User: The target is the bifunctional transcriptional activator/DNA repair enzyme AdaA: MLEGMNLEDLVRLRRARDAMDRDYAQPLDVPALAKVALMSPGHFSRSFRAAYGETPYSYLMTRRVERAKALLRRGDMSVTDVCFAVGCTSLGSFSSRFSELVGESPSAYRARSHEDGAAVPACVAKVSTRPVRNGEAKSAAPS

The starting binder is a nanobody: EVQLVESGGGLVQAGGSLRLSCVASGIDISNRLMAWYRQPPGNERDWVATIVGDRTFYADSVKGRFTVSRDNAKNTLYLQMNSLEPEDTATYYCWDDLSEIWGQGTLVTVSS

Co-folded model of the target and the binder:
Amino acid sequence: MLEGMNLEDLVRLRRARDAMDRDYAQPLDVPALAKVALMSPGHFSRSFRAAYGETPYSYLMTRRVERAKALLRRGDMSVTDVCFAVGCTSLGSFSSRFSELVGESPSAYRARSHEDGAAVPACVAKVSTRPVRNGEAKSAAPS
Amino acid sequence: EVQLVESGGGLVQAGGSLRLSCVASGIDISNRLMAWYRQPPGNERDWVATIVGDRTFYADSVKGRFTVSRDNAKNTLYLQMNSLEPEDTATYYCWDDLSEIWGQGTLVTVSS
């Protein structure tokens, strides 16, 4: 609970969250993120869920899937290449999480028309991406 | 089914304030990339503001006047609009990046 968590812990958790927002494409895992937060892995995972409402892994995968959508819309990368570009190491896990969050498989998403798709403005993309220069995703129209 | 429902629009005098709400169902908006867009009469949709996690981003035209926030307990996204100008007249839309769903829109009219 946030009320039971001191300010120092909140600052530490913010460091780990910021690392995920910035470096999601790197090989981050719970032990590495816990180290960033100066916490044990168990304490980190529980504290992060209390502060942000989801596990560190779920948070990280959401960032990766958001970026993956943008790359798939470009159409110049395979699903496999996109999976590894966003920092995932298992195509199966990536595809499963993508389908859960987006509502369709990465292959189906890549194949369909995106003329009215969502856009992430360049300024937002800059803050959310590391090693790959992120393109702007198209704006979504009501479907 | 994912639905986003905007409300809070209306007629307001220049210099005034409004708070728009977007109630989400079918998704949990916590930590998701959510955005506000607006469509001025006879024009294309323009990006207004984005929230992802705790981070917020604004178009230059609204920076300092508009604030995006969310209440995770109510699954609701907000746009606080202060110091409104006639150029802010538009239909305002809530948007979820992952589902690519728009709301129905809420009309804001700012009179001079």

Where do they meet?

Advisor: CDR1 and CDR2 reach target residues including R17, Y52, E54, Y59 and R63. CDR3 meets the target's E66, L101 and basic patch of K69, R73 and R112, while the framework lies against its A119, P121 and C123. Numbering is sequential along each chain, not an antibody scheme. All structures and changes in binding here come from computation, not measurement.

User: What does the binder replacement D54→W do in the first trial?

Advisor: Predicted binding is stronger. In CDR2, aspartate forms a salt bridge with target R17; tryptophan gives that up but still rests against R17, and the pose shifts. Its broad ring may bury more surface. This becomes the current lead.

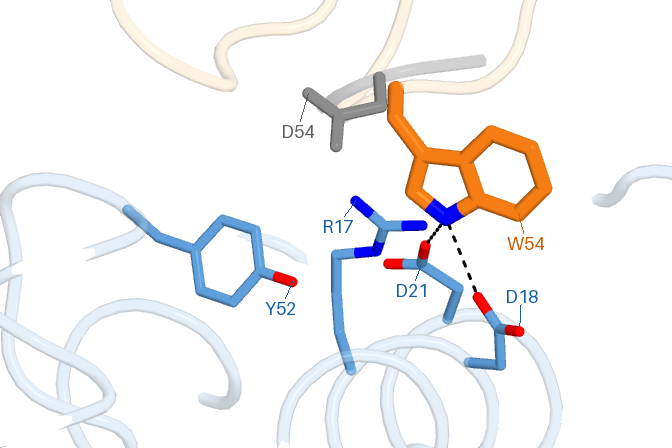
D54→W, with the old side chain gray, the new one orange, and target R17, D18, D21 and Y52 blue. Dashes in these pictures mark polar contacts in a single prediction; a bond that most other predictions lack is treated as absent in the text.

User: What about S30→N, D97→E and L98→V together?

Advisor: They come out far behind in the prediction. In the current lead, S30 grazes target E54, D97 pairs with target K69, and L98 lies against target E66 and L101. The variant has no reliable placement, and this trial cannot single out a cause.

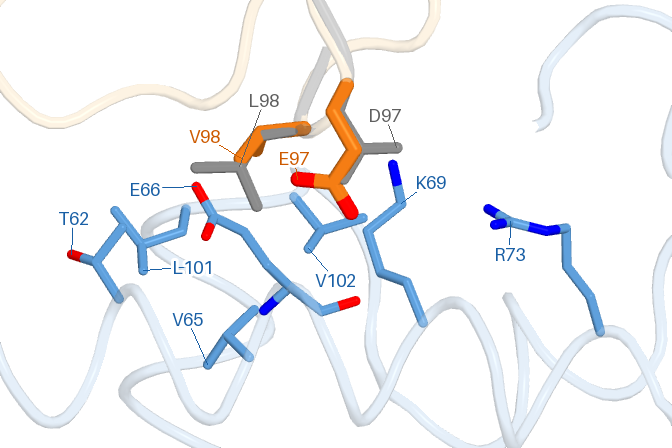
D97→E and L98→V overlaid on the earlier pose, near target E66, K69 and L101.

User: And L98→A alone?

Advisor: Predicted binding is much weaker. Alanine removes most of the CDR3 side chain that meets target E66 and L101, and no convincing pose emerges. Lost nonpolar packing is a plausible reason.

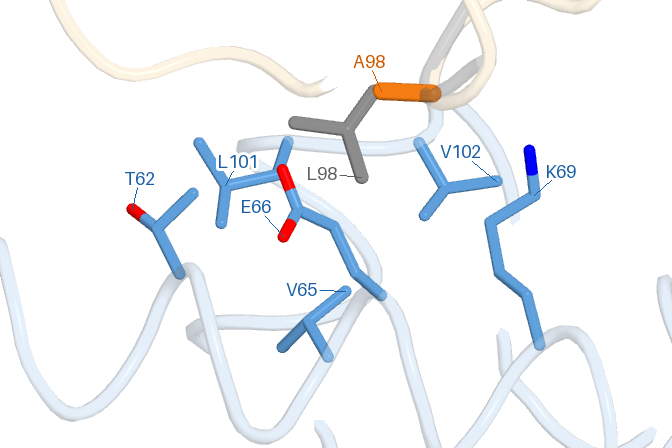
L98→A on the earlier pose, beside target V65, E66 and L101.

User: How does Y58→L fare?

Advisor: It comes out ahead in the prediction and joins W54 in the current lead. Neither residue at this CDR2 position touches the target consistently. The pose shifts, but the contacts don't explain the gain.

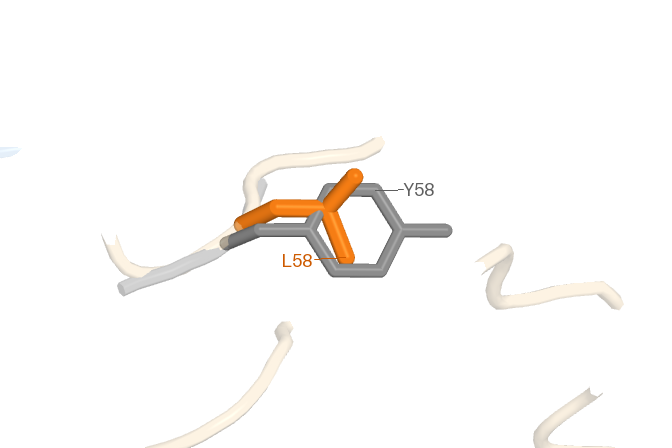
Y58→L, with no target residue near enough to draw.

User: What happens with L98→D?

Advisor: It falls far behind in the prediction, without a dependable pose. Aspartate would put a negative charge where leucine touches the target's acidic E66 and nonpolar L101, probably suiting neither.

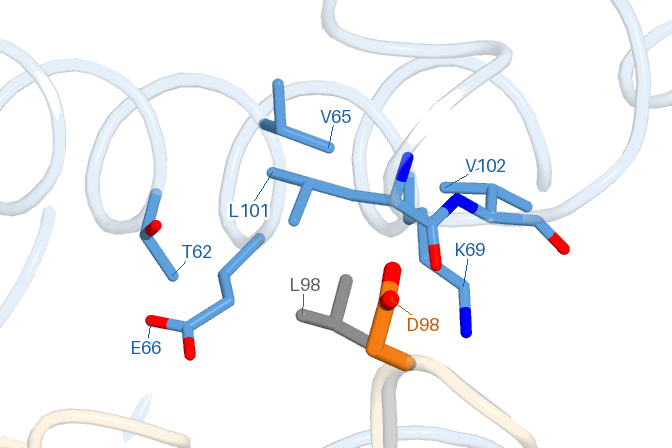
L98→D superimposed on the earlier pose, near target E66, K69 and L101.

User: And L98→F?

Advisor: Predicted binding is much weaker, and the placement is uncertain. Phenylalanine is hydrophobic like leucine, so the spot beside target E66 and L101 seems to select for shape too.

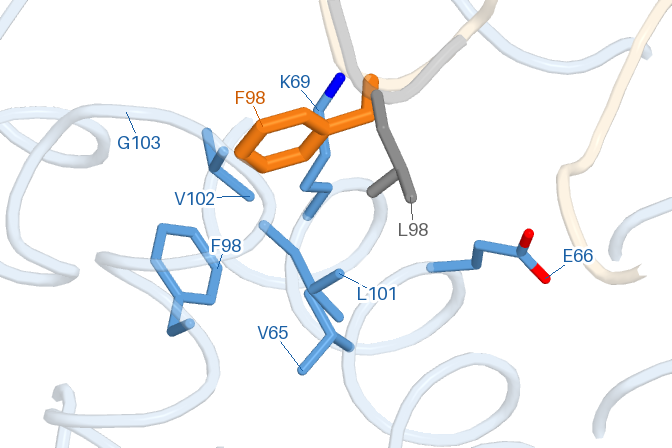
L98→F on the earlier pose, among target V65, E66, F98 and L101.

User: What does E100→S do?

Advisor: It comes out behind in the prediction. This CDR3 glutamate forms salt bridges with target K69 and R112 and hydrogen-bonds to Y109. Serine instead hydrogen-bonds to target K69 and D116 in a shifted pose. Binder L98 gains contact with target V65 and K69, apparently too little to offset the lost charge pairing.

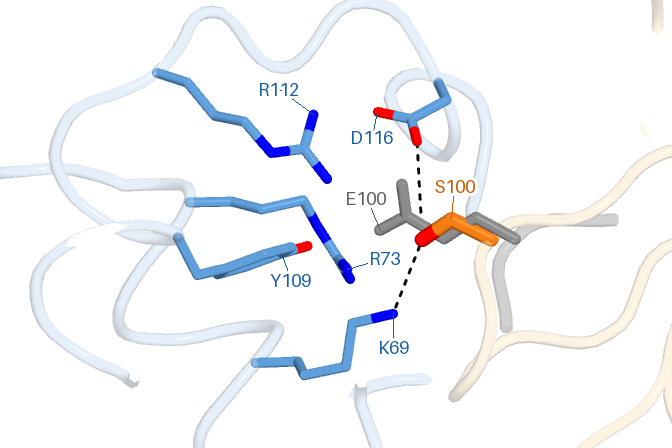
E100→S with target K69, Y109, R112 and D116.

User: How about L33→K, G53→A and D97→Y?

Advisor: Predicted binding is weaker. K33 trades leucine's packing against target E66 and V120 for contacts with the target's terminal P142 and S143. A53 rests on target Y59, which glycine only brushes. Y97 keeps the backbone hydrogen bond to target K69 and reaches V124, but loses the salt bridge. The pose and framework contacts also rearrange, so no single replacement can be blamed.

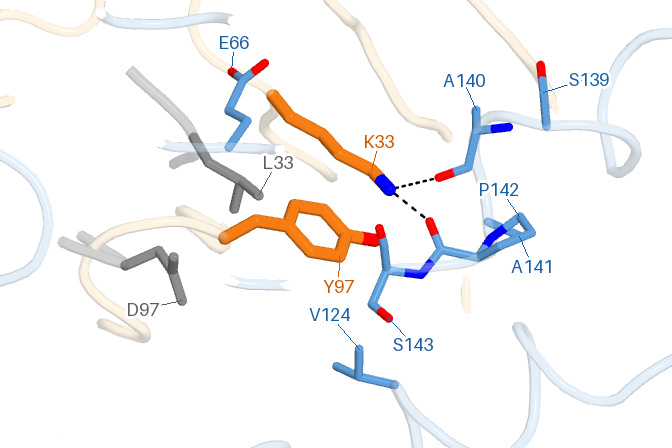
L33→K and D97→Y with target E66, V124, P142 and S143.

User: What if W54→D restores the aspartate?

Advisor: The design drops far behind in the prediction. In the current lead, W54 lies against target R17, Y52 and Y59, with a backbone hydrogen bond to D21. Aspartate offers only a salt bridge to R17, and the pose moves. Broad packing appears more valuable here than charge pairing.

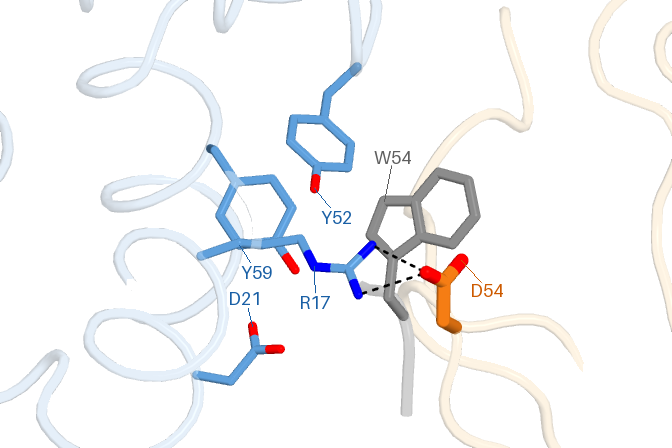
W54→D with target R17, D21, Y52 and Y59.

User: And L98→V by itself?

Advisor: Predicted binding is much weaker, with no trustworthy pose. Valine is shorter and branches nearer the backbone, so it may not reach target E66 and L101 as leucine does. This replacement could suffice to explain the second trial.

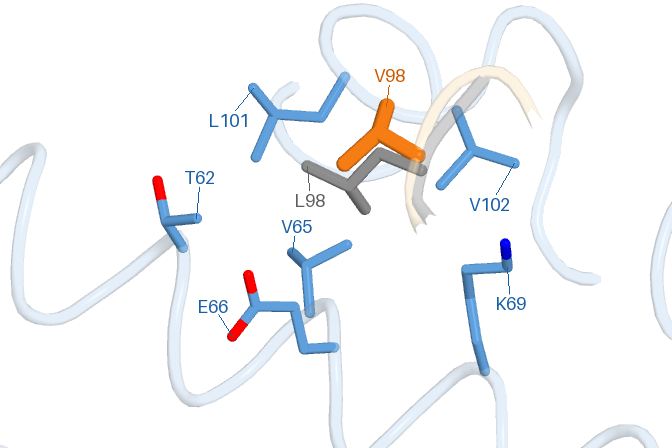
L98→V laid over the earlier pose, near target V65, E66 and L101.

User: What about D97→E by itself?

Advisor: It comes out behind in the prediction. Glutamate keeps the salt bridge and backbone hydrogen bond to target K69 and adds packing there. However, the pose shifts, separating binder V52 from target R63 and binder R55 from target D21. Accommodating the longer side chain may cost contacts in CDR2.

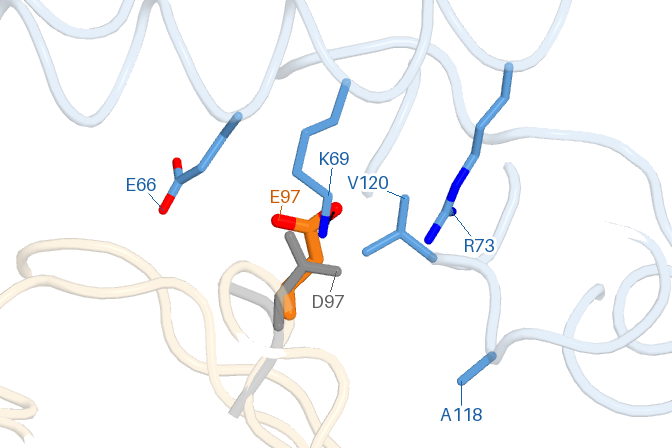
D97→E with target E66, K69 and R73.

User: What comes of G53→L, R55→L and F57→W?

Advisor: Predicted binding is far weaker. In the current lead, G53 skims target D21, Y59 and R63, R55 leans on target D21, and F57 meets target V124. The variant cannot be placed reliably. Crowding in CDR2 is possible, but the individual effects are unresolved.

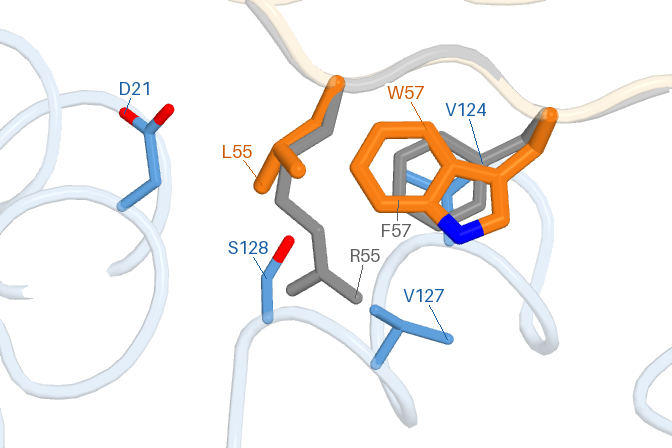
R55→L and F57→W on the earlier pose, near target D21, V124 and V127.

User: And S30→Y, W54→F and R55→G?

Advisor: That trial lands far behind in the prediction. It adds bulk near target E54, shrinks the ring against target R17, Y52 and Y59, and removes the side chain resting on target D21. Without a credible pose, the cause stays open.

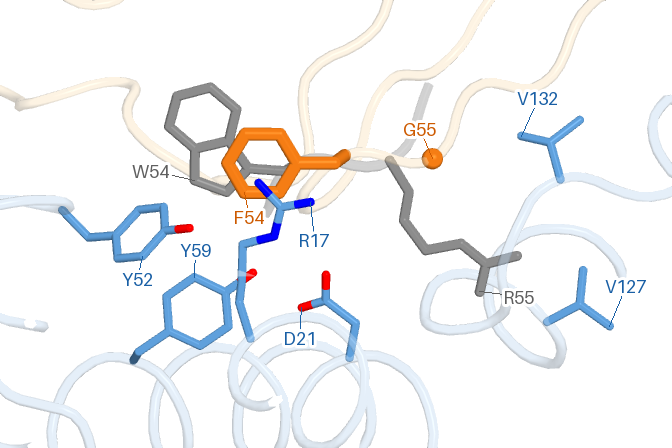
W54→F and R55→G with target R17, D21, Y52 and Y59.

User: How about R32→K, T50→V and R55→V?

Advisor: Predicted binding is much stronger, and all three enter the current lead. K32, like arginine, only grazes target R63 and E66. V50 settles against target P121 and V124, which threonine hardly reaches, and V55 keeps the contact with target D21. Binder V52 moves from target R63 to R67, while binder L98 loses target L101. Swapping threonine's hydroxyl for a methyl plausibly suits the nonpolar patch, but no replacement is isolated.

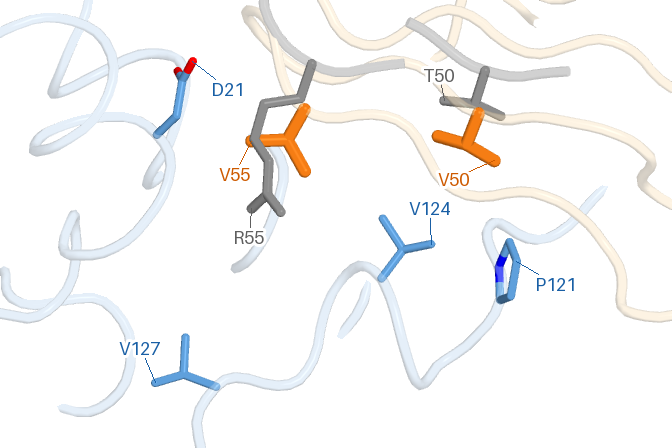
R55→V and T50→V with target D21, P121, V124 and V127.

User: What does N31→I do?

Advisor: It comes out far behind in the prediction. This CDR1 asparagine hydrogen-bonds to target E54 and the backbone of target Y52. Isoleucine lies against target E54 and Y59 and keeps the backbone bond to R63, but its side chain cannot hydrogen-bond, which likely outweighs the packing gained elsewhere.

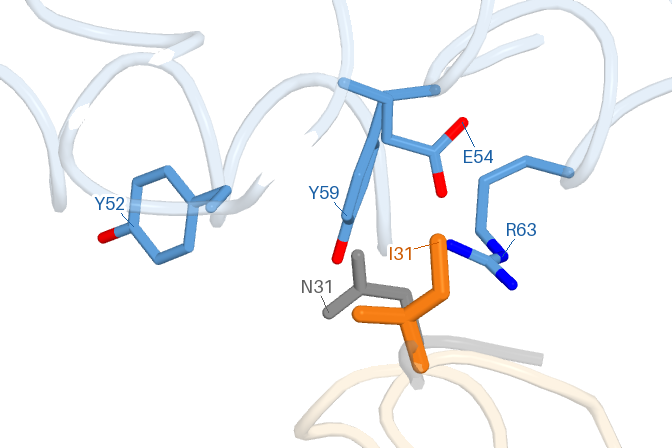
N31→I with target Y52, E54, Y59 and R63.

User: And W54→N?

Advisor: Predicted binding is much weaker. Asparagine still touches target R17 and keeps the backbone bond to D21, but loses target Y52, again suggesting that the large ring matters.

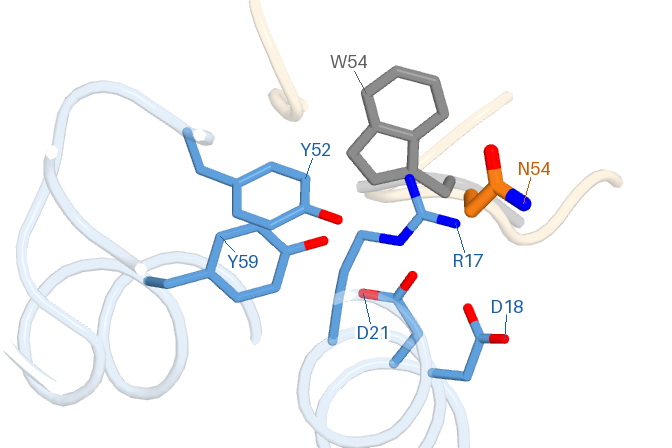
W54→N with target R17, D21, Y52 and Y59.

User: How does W54→D fare in the current lead?

Advisor: It ends up far behind in the prediction. Aspartate regains the salt bridge to target R17, but gives up tryptophan's packing against R17 and Y52 and sits near target D18, which may repel it. Binder N31 also loses its bond to target Y52.

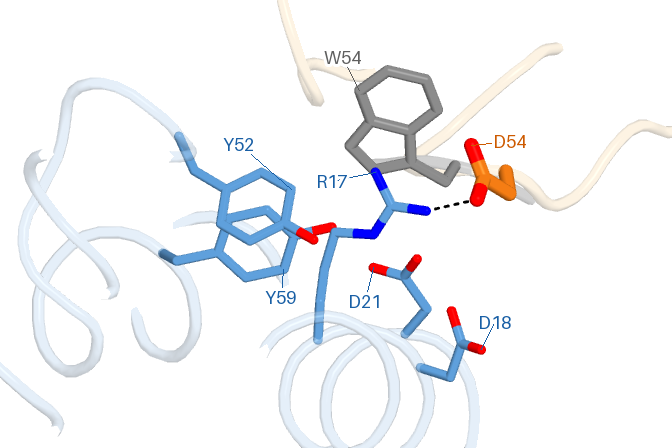
W54→D with target R17, D18, D21 and Y52.

User: And N31→G?

Advisor: Predicted binding is much weaker. Glycine retains only the backbone bond to target R63, losing target Y52, E54 and Y59. Binder W54 and W95 also part from target Y52 and A118, respectively. As with isoleucine, the missing side-chain hydrogen bonds are a likely cause.

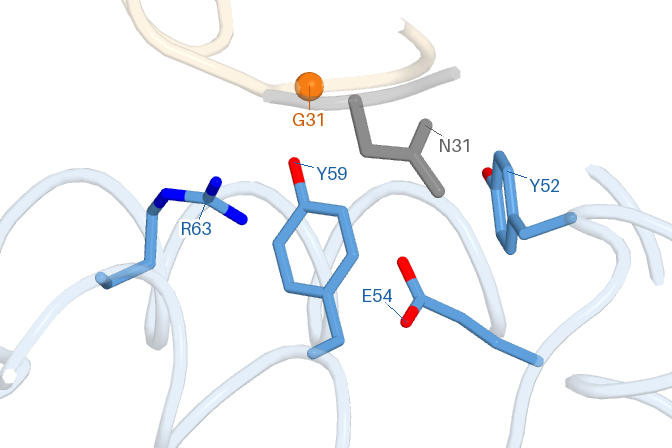
N31→G with target Y52, E54, Y59 and R63.

User: Which design is best overall?

Advisor: The one carrying R32→K, T50→V, D54→W, R55→V and Y58→L, which has a confidently modelled interface and much stronger predicted binding than the start: EVQLVESGGGLVQAGGSLRLSCVASGIDISNKLMAWYRQPPGNERDWVAVIVGWVTFLADSVKGRFTVSRDNAKNTLYLQMNSLEPEDTATYYCWDDLSEIWGQGTLVTVSS

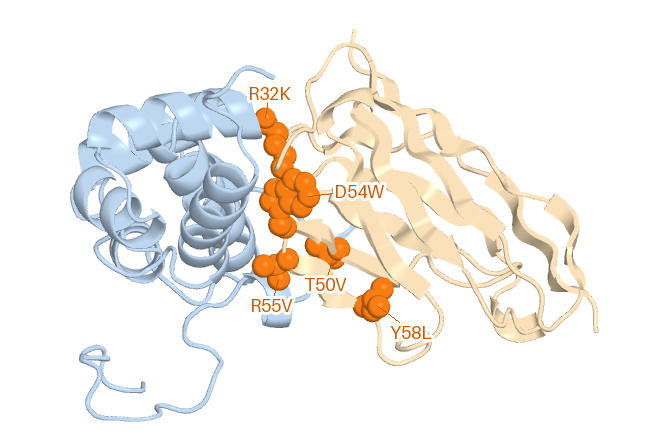
The final complex, with the target pale blue, the binder pale orange and side chains that differ from the start as orange spheres.

User: What does this target want from a binder?

Advisor: The predictions favor asparagine at binder position 31, hydrogen-bonding to target Y52 and E54; tryptophan at 54, against target R17 and Y52; and leucine at 98, beside target E66. They also favor the binder's acidic D97 and E100 facing the target's K69, R73 and R112. Binder V50 appears to suit target P121 and V124, though it is supported only together with K32 and V55, and binder L58 helps without steady contact.

They argue against small polar residues at 54, isoleucine or glycine at 31, and smaller, charged or aromatic residues at 98. Facing the basic patch, they disfavor lengthening binder D97 or removing the charge of binder E100.